Side-chain replacements in a minibinder against a DUF6017 protein

The target was a DUF6017 domain-containing protein from Bacillota.

Target sequence: MTQESEDDTIRCDEMEQYYILAETVKQNIDYDVLLQSYPNEGQLVQGIYELIVETVAYTGKKLVVASNELPAELVKNRLMKLNFMHIQYVISSMKKNTTEIKNIKKYLLAALYNAPATMQGYYQAEVNHAAICKEKLT

Starting binder sequence: GSRIERLKRKEKFLKYLFRKFIKYSKMSAELFLNGIQIALKQLKKKKLDKEARKELKKVLAPLIRDLKESIKFFIKVIKKVARKIKRTERKIRQ

Computed backbone of the complex, before any changes:
């Protein structure tokens, strides 16, 4: 009797948490602006958004990314930091990829997970490392 | 809602998009230009090691290419939104 009432309350809270996460992701990546940026590719933009939401809403302990089992909290925290420019980078990278993609979800999850480090680190750290390795000290 | 109210809401959304595309175009340009400027400044140093010079040149080409692609992309979307804003404003004046 009370057990079923508590289960219903827990499920209502989980749905609210899901909608809160979904709205947060939408704001983080500026989903509405992404849809306007890619008017002929709305399904791709929507698919990326949905993948991020289902990943950050995942309640298990482990997630597989690029064939590596990782702590779910690490993956979720990285995906929660994704912004418009990261998504644009991933879409651009996918369009430049000439290799057949057999599992689109696995490809996108790996690309999204790595996008903050790949985009930011490549352009900033690679240039800084190459140019100023002897001059800049913390 | 009236036809005019719907047009004004559309205009508000289009101006929001315009502002966002300007913001993101600026952020993208700053990312690439900062990297390009640092690399070019270092390439002008006479004491720069040959290996470091080679690595700097390897990074410059993709930075310039990505900046050009970013500029082309944002010009395209900004022009589209600007045309839509002008068209919507004309309809509101009627």
């Amino acid at each position: 009797m009370t057990q079923e009432s508590e289960d219903d309350t827990i499920r209502c809270d989980e749905m609210e948490q899901y909608y809160i996460l979904a709205e947060t992701v939408k704001q983080n990546i500026d989903y509405d602006v992404l849809l306007q940026s890619y008017p002929n590719e709305g399904q791709l933009v929507q698919g990326i958004y949905e993948l991020i939401v289902e990943t950050v809403a995942y309640t298990g302990k482990k997630l597989v990314v690029a064939s590596n089992e990782l702590p779910a909290e690490l993956v979720k925290n990285r995906l929660m930091k994704l912004n418009f420019m990261h998504i644009q980078y991933v879409i651009s990278s996918m369009k430049k990829n000439t290799t057949e993609i057999k599992n689109i979800k696995k490809y996108l999850l790996a690309a999204l997970y790595n996008a903050p480090a790949t985009m930011q680190g490549y352009y900033q750290a690679e240039v800084n490392h190459a140019a100023i390795c002897k001059e800049k000290l913390t | 809602g009236s036809r005019i109210e719907r047009l004004k809401r559309k205009e508000k959304f289009l101006k929001y998009l315009f502002r966002k595309f300007i913001k993101y175009s600026k952020m993208s340009a700053e990312l690439f230009l900062n990297g390009i400027q640092i690399a070019l400044k270092q390439l002008k140093k006479k004491k720069l090691d040959k290996e470091a010079r080679k690595e700097l040149k390897k990074v410059l080409a993709p930075l310039i290419r990505d900046l050009k692609e970013s500029i082309k992309f944002f010009i395209k979307v900004i022009k589209k939104v600007a045309r839509k804003i002008k068209r919507t404003e004309r309809k509101i004046r009627q």

All structures and outcomes described here were computed rather than measured.

The first mutant carried p.Phe73Val in the binder's second helix, where Phe73 lay against target Ser37 and Tyr38. Modelled in complex with the target, it was seemingly a weaker binder than the starting design. It could not be placed reliably on the target, perhaps because valine was too short to fill the space left by the ring.

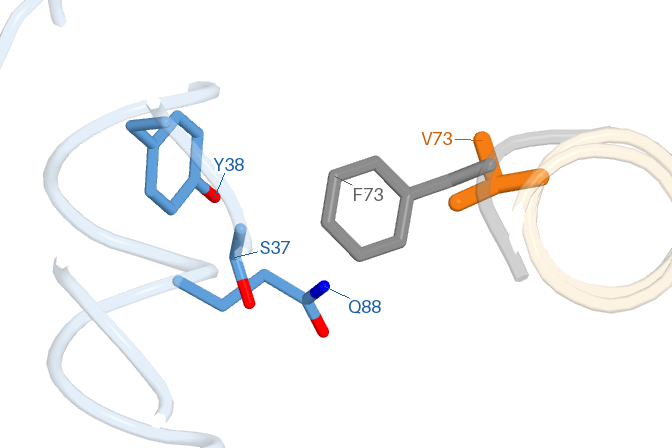
The p.Phe73Val variant laid onto the earlier pose, with the old side chain gray, the new one orange, and target Ser37, Tyr38 and Gln88 blue. Each close-up shows one of several predicted models, with close polar atoms joined by dashes; the discussion ignores those that don't recur across predictions.

The replacement p.Ala39Leu enlarged a first-helix residue that touched target Val127. Its predicted consequence for complex formation was a loss. No dependable binding arrangement emerged, which suggested that this close approach left little room for leucine.

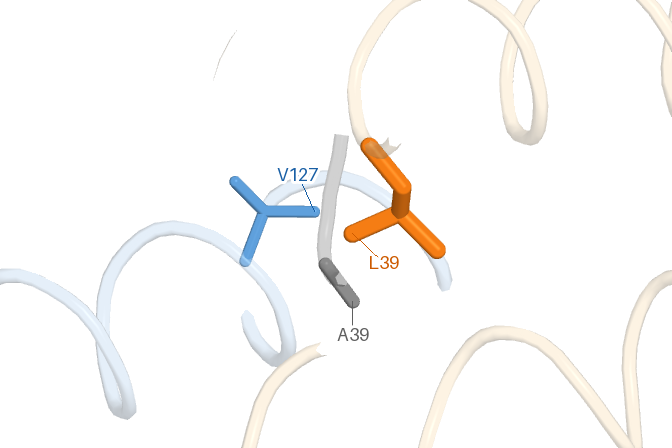
The p.Ala39Leu replacement beside target Val127.

Also in the first helix, p.Phe13Tyr altered a residue with no consistent target contact. Per the model, it probably boosted affinity, and the mutant became the current lead. Tyr13 only grazed target Gln36, while binder Phe32 moved from target Tyr123 to Tyr89 and Met119. The added hydroxyl may have suited a polar edge, although so faint a contact hardly explained the gain.

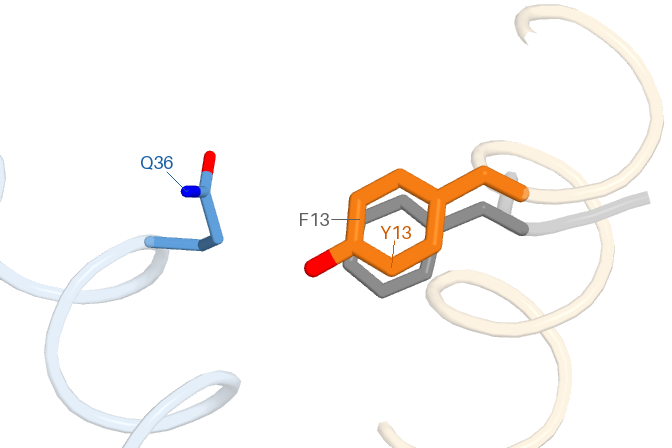
The p.Phe13Tyr replacement beside target Gln36.

The next mutant was p.Tyr13Gln + p.Leu31Ile + p.Ile38Phe, all in the first helix. Tyr13 had brushed target Gln36, Leu31 had met target Met85, Met119 and Gln120, and Ile38 had rested on target Gln124 and Val127. The modelled variant seemed a far weaker binder than the current lead. It had no trustworthy placement. Reshaping two packing residues may have spoiled the fit, but no single replacement could be blamed.

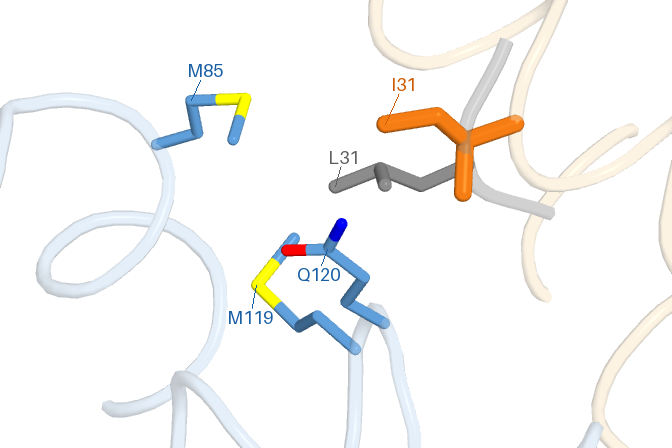
The p.Leu31Ile replacement, with the variant laid onto the earlier pose near target Met85, Met119 and Gln120.

In p.Phe74Tyr, a hydroxyl was added to a second-helix ring that touched target Phe84. The computed consequence for binding was essentially no difference, and the current lead was kept. Tyr74 formed a hydrogen bond to target Gln88, but binder Phe32 left target Tyr89 and Met119, so gains and losses may have cancelled.

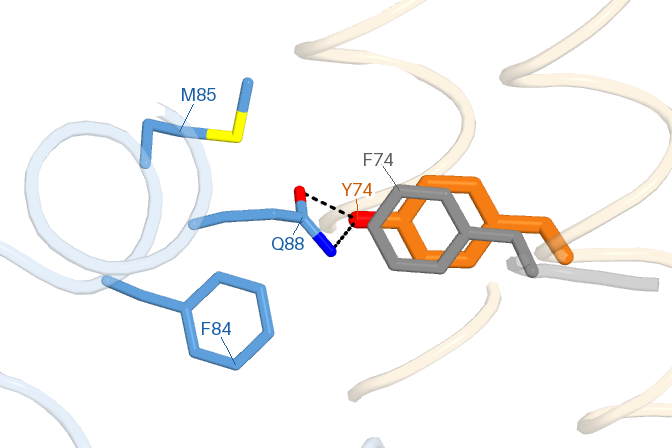
The p.Phe74Tyr replacement with target Phe84, Met85 and Gln88.

The mutant p.Phe32His + p.Pro62Lys + p.Lys80Arg involved both helices. In the first, Phe32 had contacted target Tyr89 and Met119; in the second, Pro62 had rested on target Tyr123 and Lys80 had scarcely reached target Pro39. Per the model, the combination probably raised affinity greatly, and it became the current lead, with Tyr13 retained.

The binder settled into a new position, with His32 and Leu31 against target Tyr123. Lys62 lay along target Tyr122 and made a backbone hydrogen bond to it, despite the nearby positive charge of target Lys96. Arg80 touched target Pro39 and hydrogen-bonded to the backbone of target Gln36. Removing a proline may have regularized the helix, and arginine offered longer reach than lysine, but the contributions were not separated.

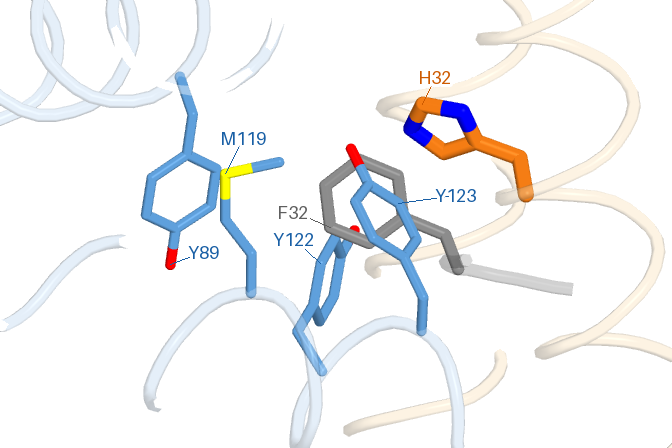
The p.Phe32His replacement with target Tyr89, Met119, Tyr122 and Tyr123.

The replacement p.Leu31Trp put a much larger side chain where leucine had touched target Tyr123. In the modelled complex it appeared to bind more weakly than the current lead. Trp31 spread across target Tyr89, Met119, Tyr122 and Tyr123 and hydrogen-bonded to the Met119 backbone. However, the binder shifted, and its Asn34 and Gly35 lost their hydrogen bonds to the backbone of target Tyr123. Richer local packing apparently came at the expense of the neighbouring fit.

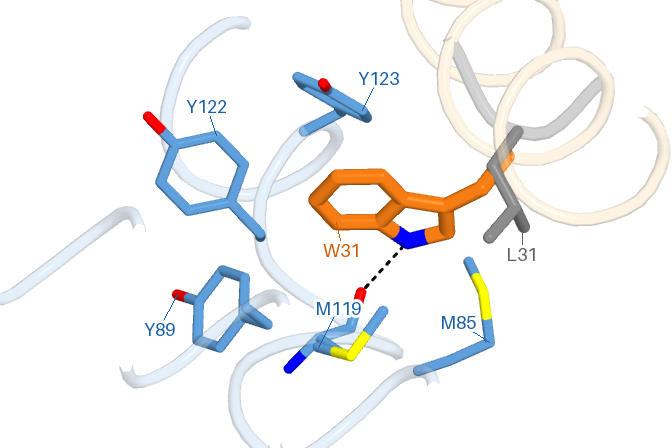
The p.Leu31Trp replacement among target Met85, Tyr89, Met119, Tyr122 and Tyr123.

In p.Tyr13Leu + p.Leu17Ile + p.Leu31Trp, the same tryptophan accompanied two other first-helix replacements. Tyr13 had skimmed target Asp32 and Gln36, and Leu17 had lain on target Val33 and Gln36. The predicted result for complex formation was a loss. Leu13 only grazed target Asp32, and Ile17 kept target Gln36 alone. Trp31 made the same contacts as before, and the same hydrogen bonds disappeared, suggesting a shared cause.

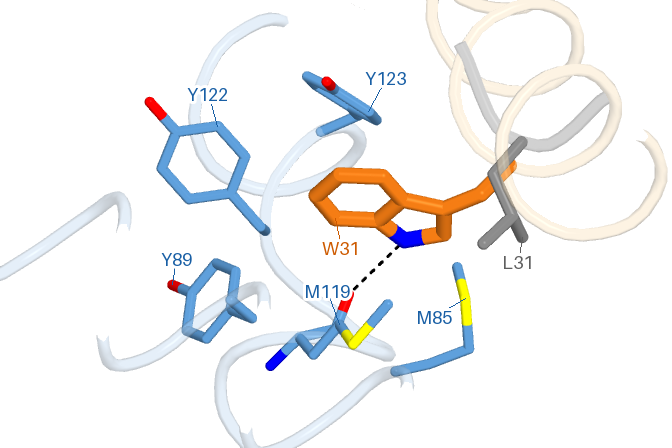
The p.Leu31Trp site of this triple mutant, with target Met85, Tyr89, Met119, Tyr122 and Tyr123.

The related p.Leu17Ile + p.Leu31Trp + p.Leu63Ile kept Tyr13 and instead changed Leu63, a second-helix residue against target Tyr122 and Tyr123. According to the model, it probably left affinity about unchanged, and the current lead stood. Ile17 touched target Asp32, Val33 and Gln36, Trp31 kept its broad contacts, and Ile63 met only target Tyr123. Binder Asn34 and Gly35 again lost their hydrogen bonds. Closer packing of Tyr13 and Ile17 on target Asp32 may have compensated.

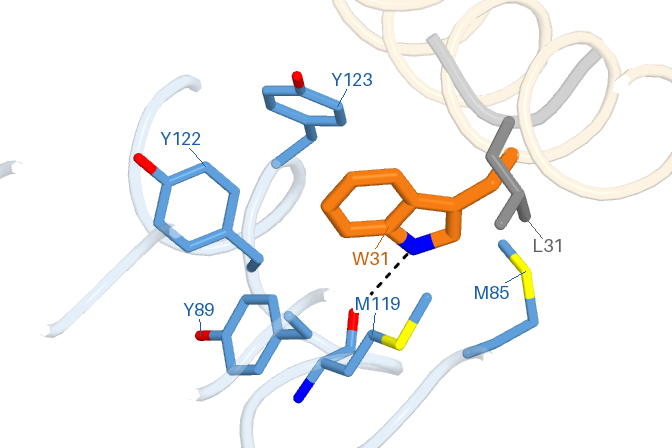
Target Met85, Tyr89, Met119, Tyr122 and Tyr123 around p.Leu31Trp in this combination.

The mutant p.Leu31Trp + p.Asn34Gly + p.Leu48Asn changed two first-helix partners of target Tyr123, along with a loop leucine that touched target Ile132. Modelled with the target, it was seemingly a weaker binder. Trp31 again reached target Tyr89 and Met119, but neither Gly34 nor Asn48 held a lasting contact, and the binder moved. The tryptophan probably could not repay the lost hydrogen bonding and loop packing.

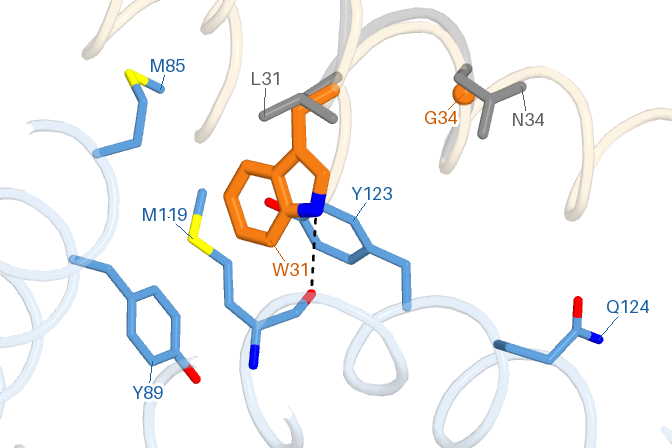
The p.Leu31Trp and p.Asn34Gly replacements with target Met85, Tyr89, Met119, Tyr123 and Gln124.

Next came p.Leu31Phe + p.Leu56Met + p.Glu69Arg. Leu31 had touched target Tyr123, while in the second helix Leu56 had met target Val127 and Glu69 had formed a salt bridge with target Lys96. The computed consequence for binding was a large loss. In a shifted complex, Phe31 added target Met119 and Met56 added target Ala130 and Ala131, but Arg69 placed a positive charge beside target Lys96. Turning attraction into repulsion was a plausible cause, though it was not tested alone.

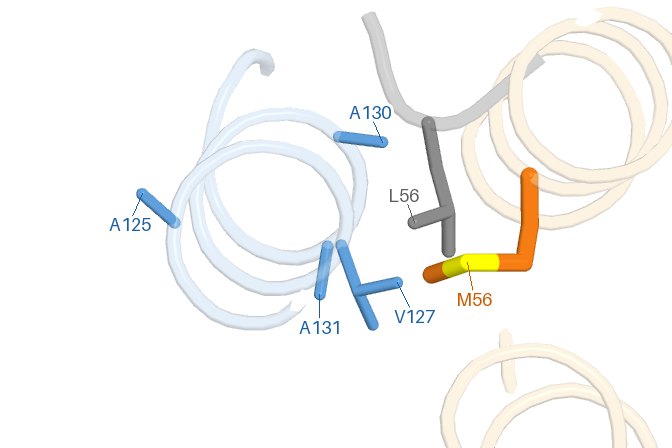
The p.Leu56Met replacement with target Ala125, Val127, Ala130 and Ala131.

In p.Lys20Arg + p.His32Tyr + p.Leu63Ile, the first-helix lysine had paired with target Asp30 and touched target Val33. His32 had contacted target Tyr123, and Leu63 both target Tyr122 and Tyr123. Per the model, affinity probably fell sharply. Arg20 preserved the salt bridge, and Tyr32 and Ile63 still met target Tyr123, but the binder shifted and its Leu31, Asn34 and Gly35 lost their hold on that residue. Seemingly modest replacements may together have disturbed the fit around this tyrosine.

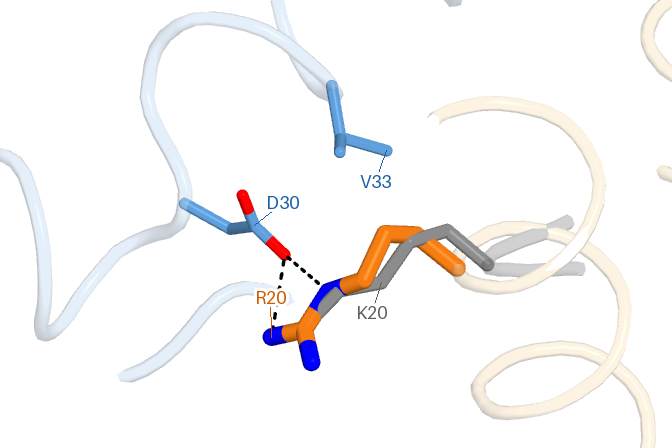
The p.Lys20Arg replacement with target Asp30 and Val33.

The mutant p.Ala52Lys + p.Glu55Arg + p.Lys62Phe altered the second helix, where Ala52 had sat against target Ala131, Glu55 had brushed target Val127, and Lys62 had engaged target Tyr122. As modelled, it seemed a much weaker binder. Lys52 now met target Val127, which Arg55 only grazed. Phe62 stayed on target Tyr122 without the hydrogen bond, and binder Asn34 lost its bond too. These losses may have outweighed any relief from removing a positive charge near target Lys96.

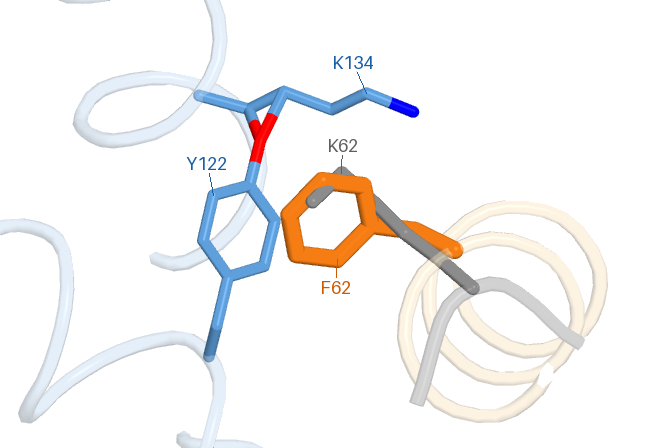
The p.Lys62Phe replacement with target Tyr122 and Lys134.

The replacement p.Gly35Val added a side chain where the first helix made a backbone-to-backbone hydrogen bond with target Tyr123. Its predicted effect on complex formation was a large loss. Val35 touched that tyrosine instead of bonding to it, and the displaced binder also lost the contacts of His32 and Asn34 with it, and of Ile38 with target Ala125. Glycine probably allowed a closeness between the backbones that branched valine prevented.

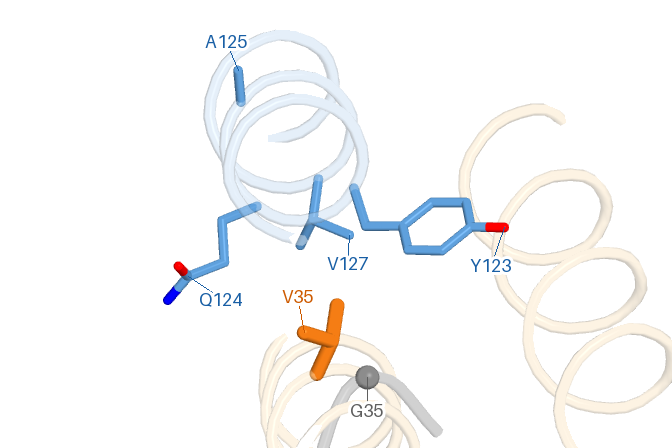
The p.Gly35Val replacement with target Tyr123, Gln124, Ala125 and Val127.

On its own, p.Leu63Ile moved the branch point of the side chain lying against target Tyr122 and Tyr123. The model indicated that it probably lowered affinity. Ile63 kept only target Tyr123, from which binder Leu31, Asn34 and Gly35 disengaged as the complex shifted. Leucine's shape seemed to fit better here, although context mattered: p.Leu63Ile and p.Leu31Trp were each unfavorable alone, yet roughly neutral together with p.Leu17Ile.

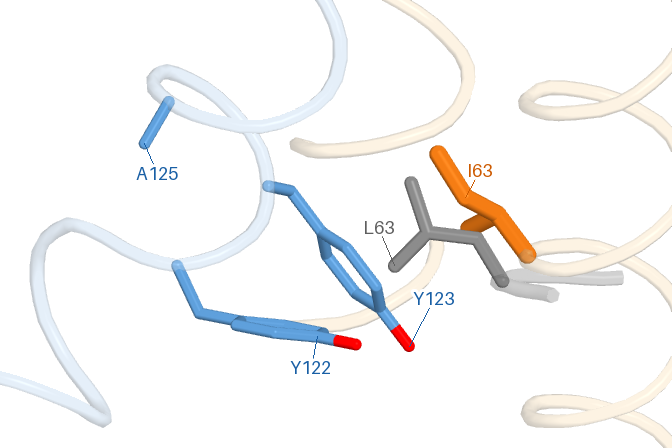
The p.Leu63Ile replacement with target Tyr122, Tyr123 and Ala125.

In p.Gln42Val + p.Glu69Gln + p.Arg80Lys, first-helix Gln42 had lightly touched target Ile132, Glu69 had paired with target Lys96, and Arg80 had held target Gln36 and Pro39. The modelled variant was seemingly a far weaker binder. Val42 met target Val127, but Gln69 and Lys80 had no stable partners, and the shifted binder lost its hydrogen bonds at Asn34 and Gly35. Giving up these polar links probably cost more than the new packing returned.

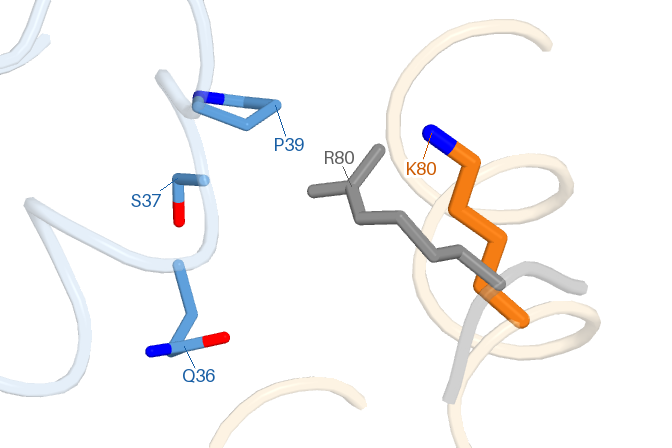
The p.Arg80Lys replacement with target Gln36, Ser37 and Pro39.

The best design overall was therefore p.Phe13Tyr + p.Phe32His + p.Pro62Lys + p.Lys80Arg, which was predicted, with a confidently modelled interface, to bind far better than the starting design.

Final binder sequence: GSRIERLKRKEKYLKYLFRKFIKYSKMSAELHLNGIQIALKQLKKKKLDKEARKELKKVLAKLIRDLKESIKFFIKVIKRVARKIKRTERKIRQ

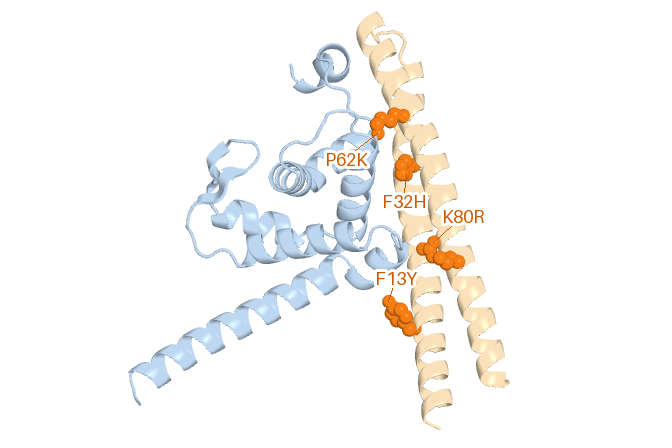
The whole final complex, with the target pale blue, the binder pale orange, and side chains that differ from the start as orange spheres.

The predictions favored a binder that fitted closely around target Tyr122 and Tyr123. On the binder, this meant glycine at 35 and asparagine at 34 for hydrogen bonds to the target backbone, leucines at 31 and 63 for packing, and His32 and Lys62, which were introduced together with the backbone-binding Arg80. Around this centre, binder Lys20 complemented target Asp30, and the acidic binder residues Asp66 and Glu69 complemented target Lys96. Binder Leu17, Phe21 and Tyr24 covered target Val33, while the ring of Phe73 covered target Ser37 and Tyr38, and tyrosine was preferred to phenylalanine at binder position 13.

The predictions disfavored added bulk at binder positions 35 and 39, a small side chain at 73, and combinations that removed the negative charge at 69. Extra contacts from a larger residue at 31 brought no predicted advantage, and no mutant that gave up the hydrogen bonds to the backbone of target Tyr123 improved on the design that kept them.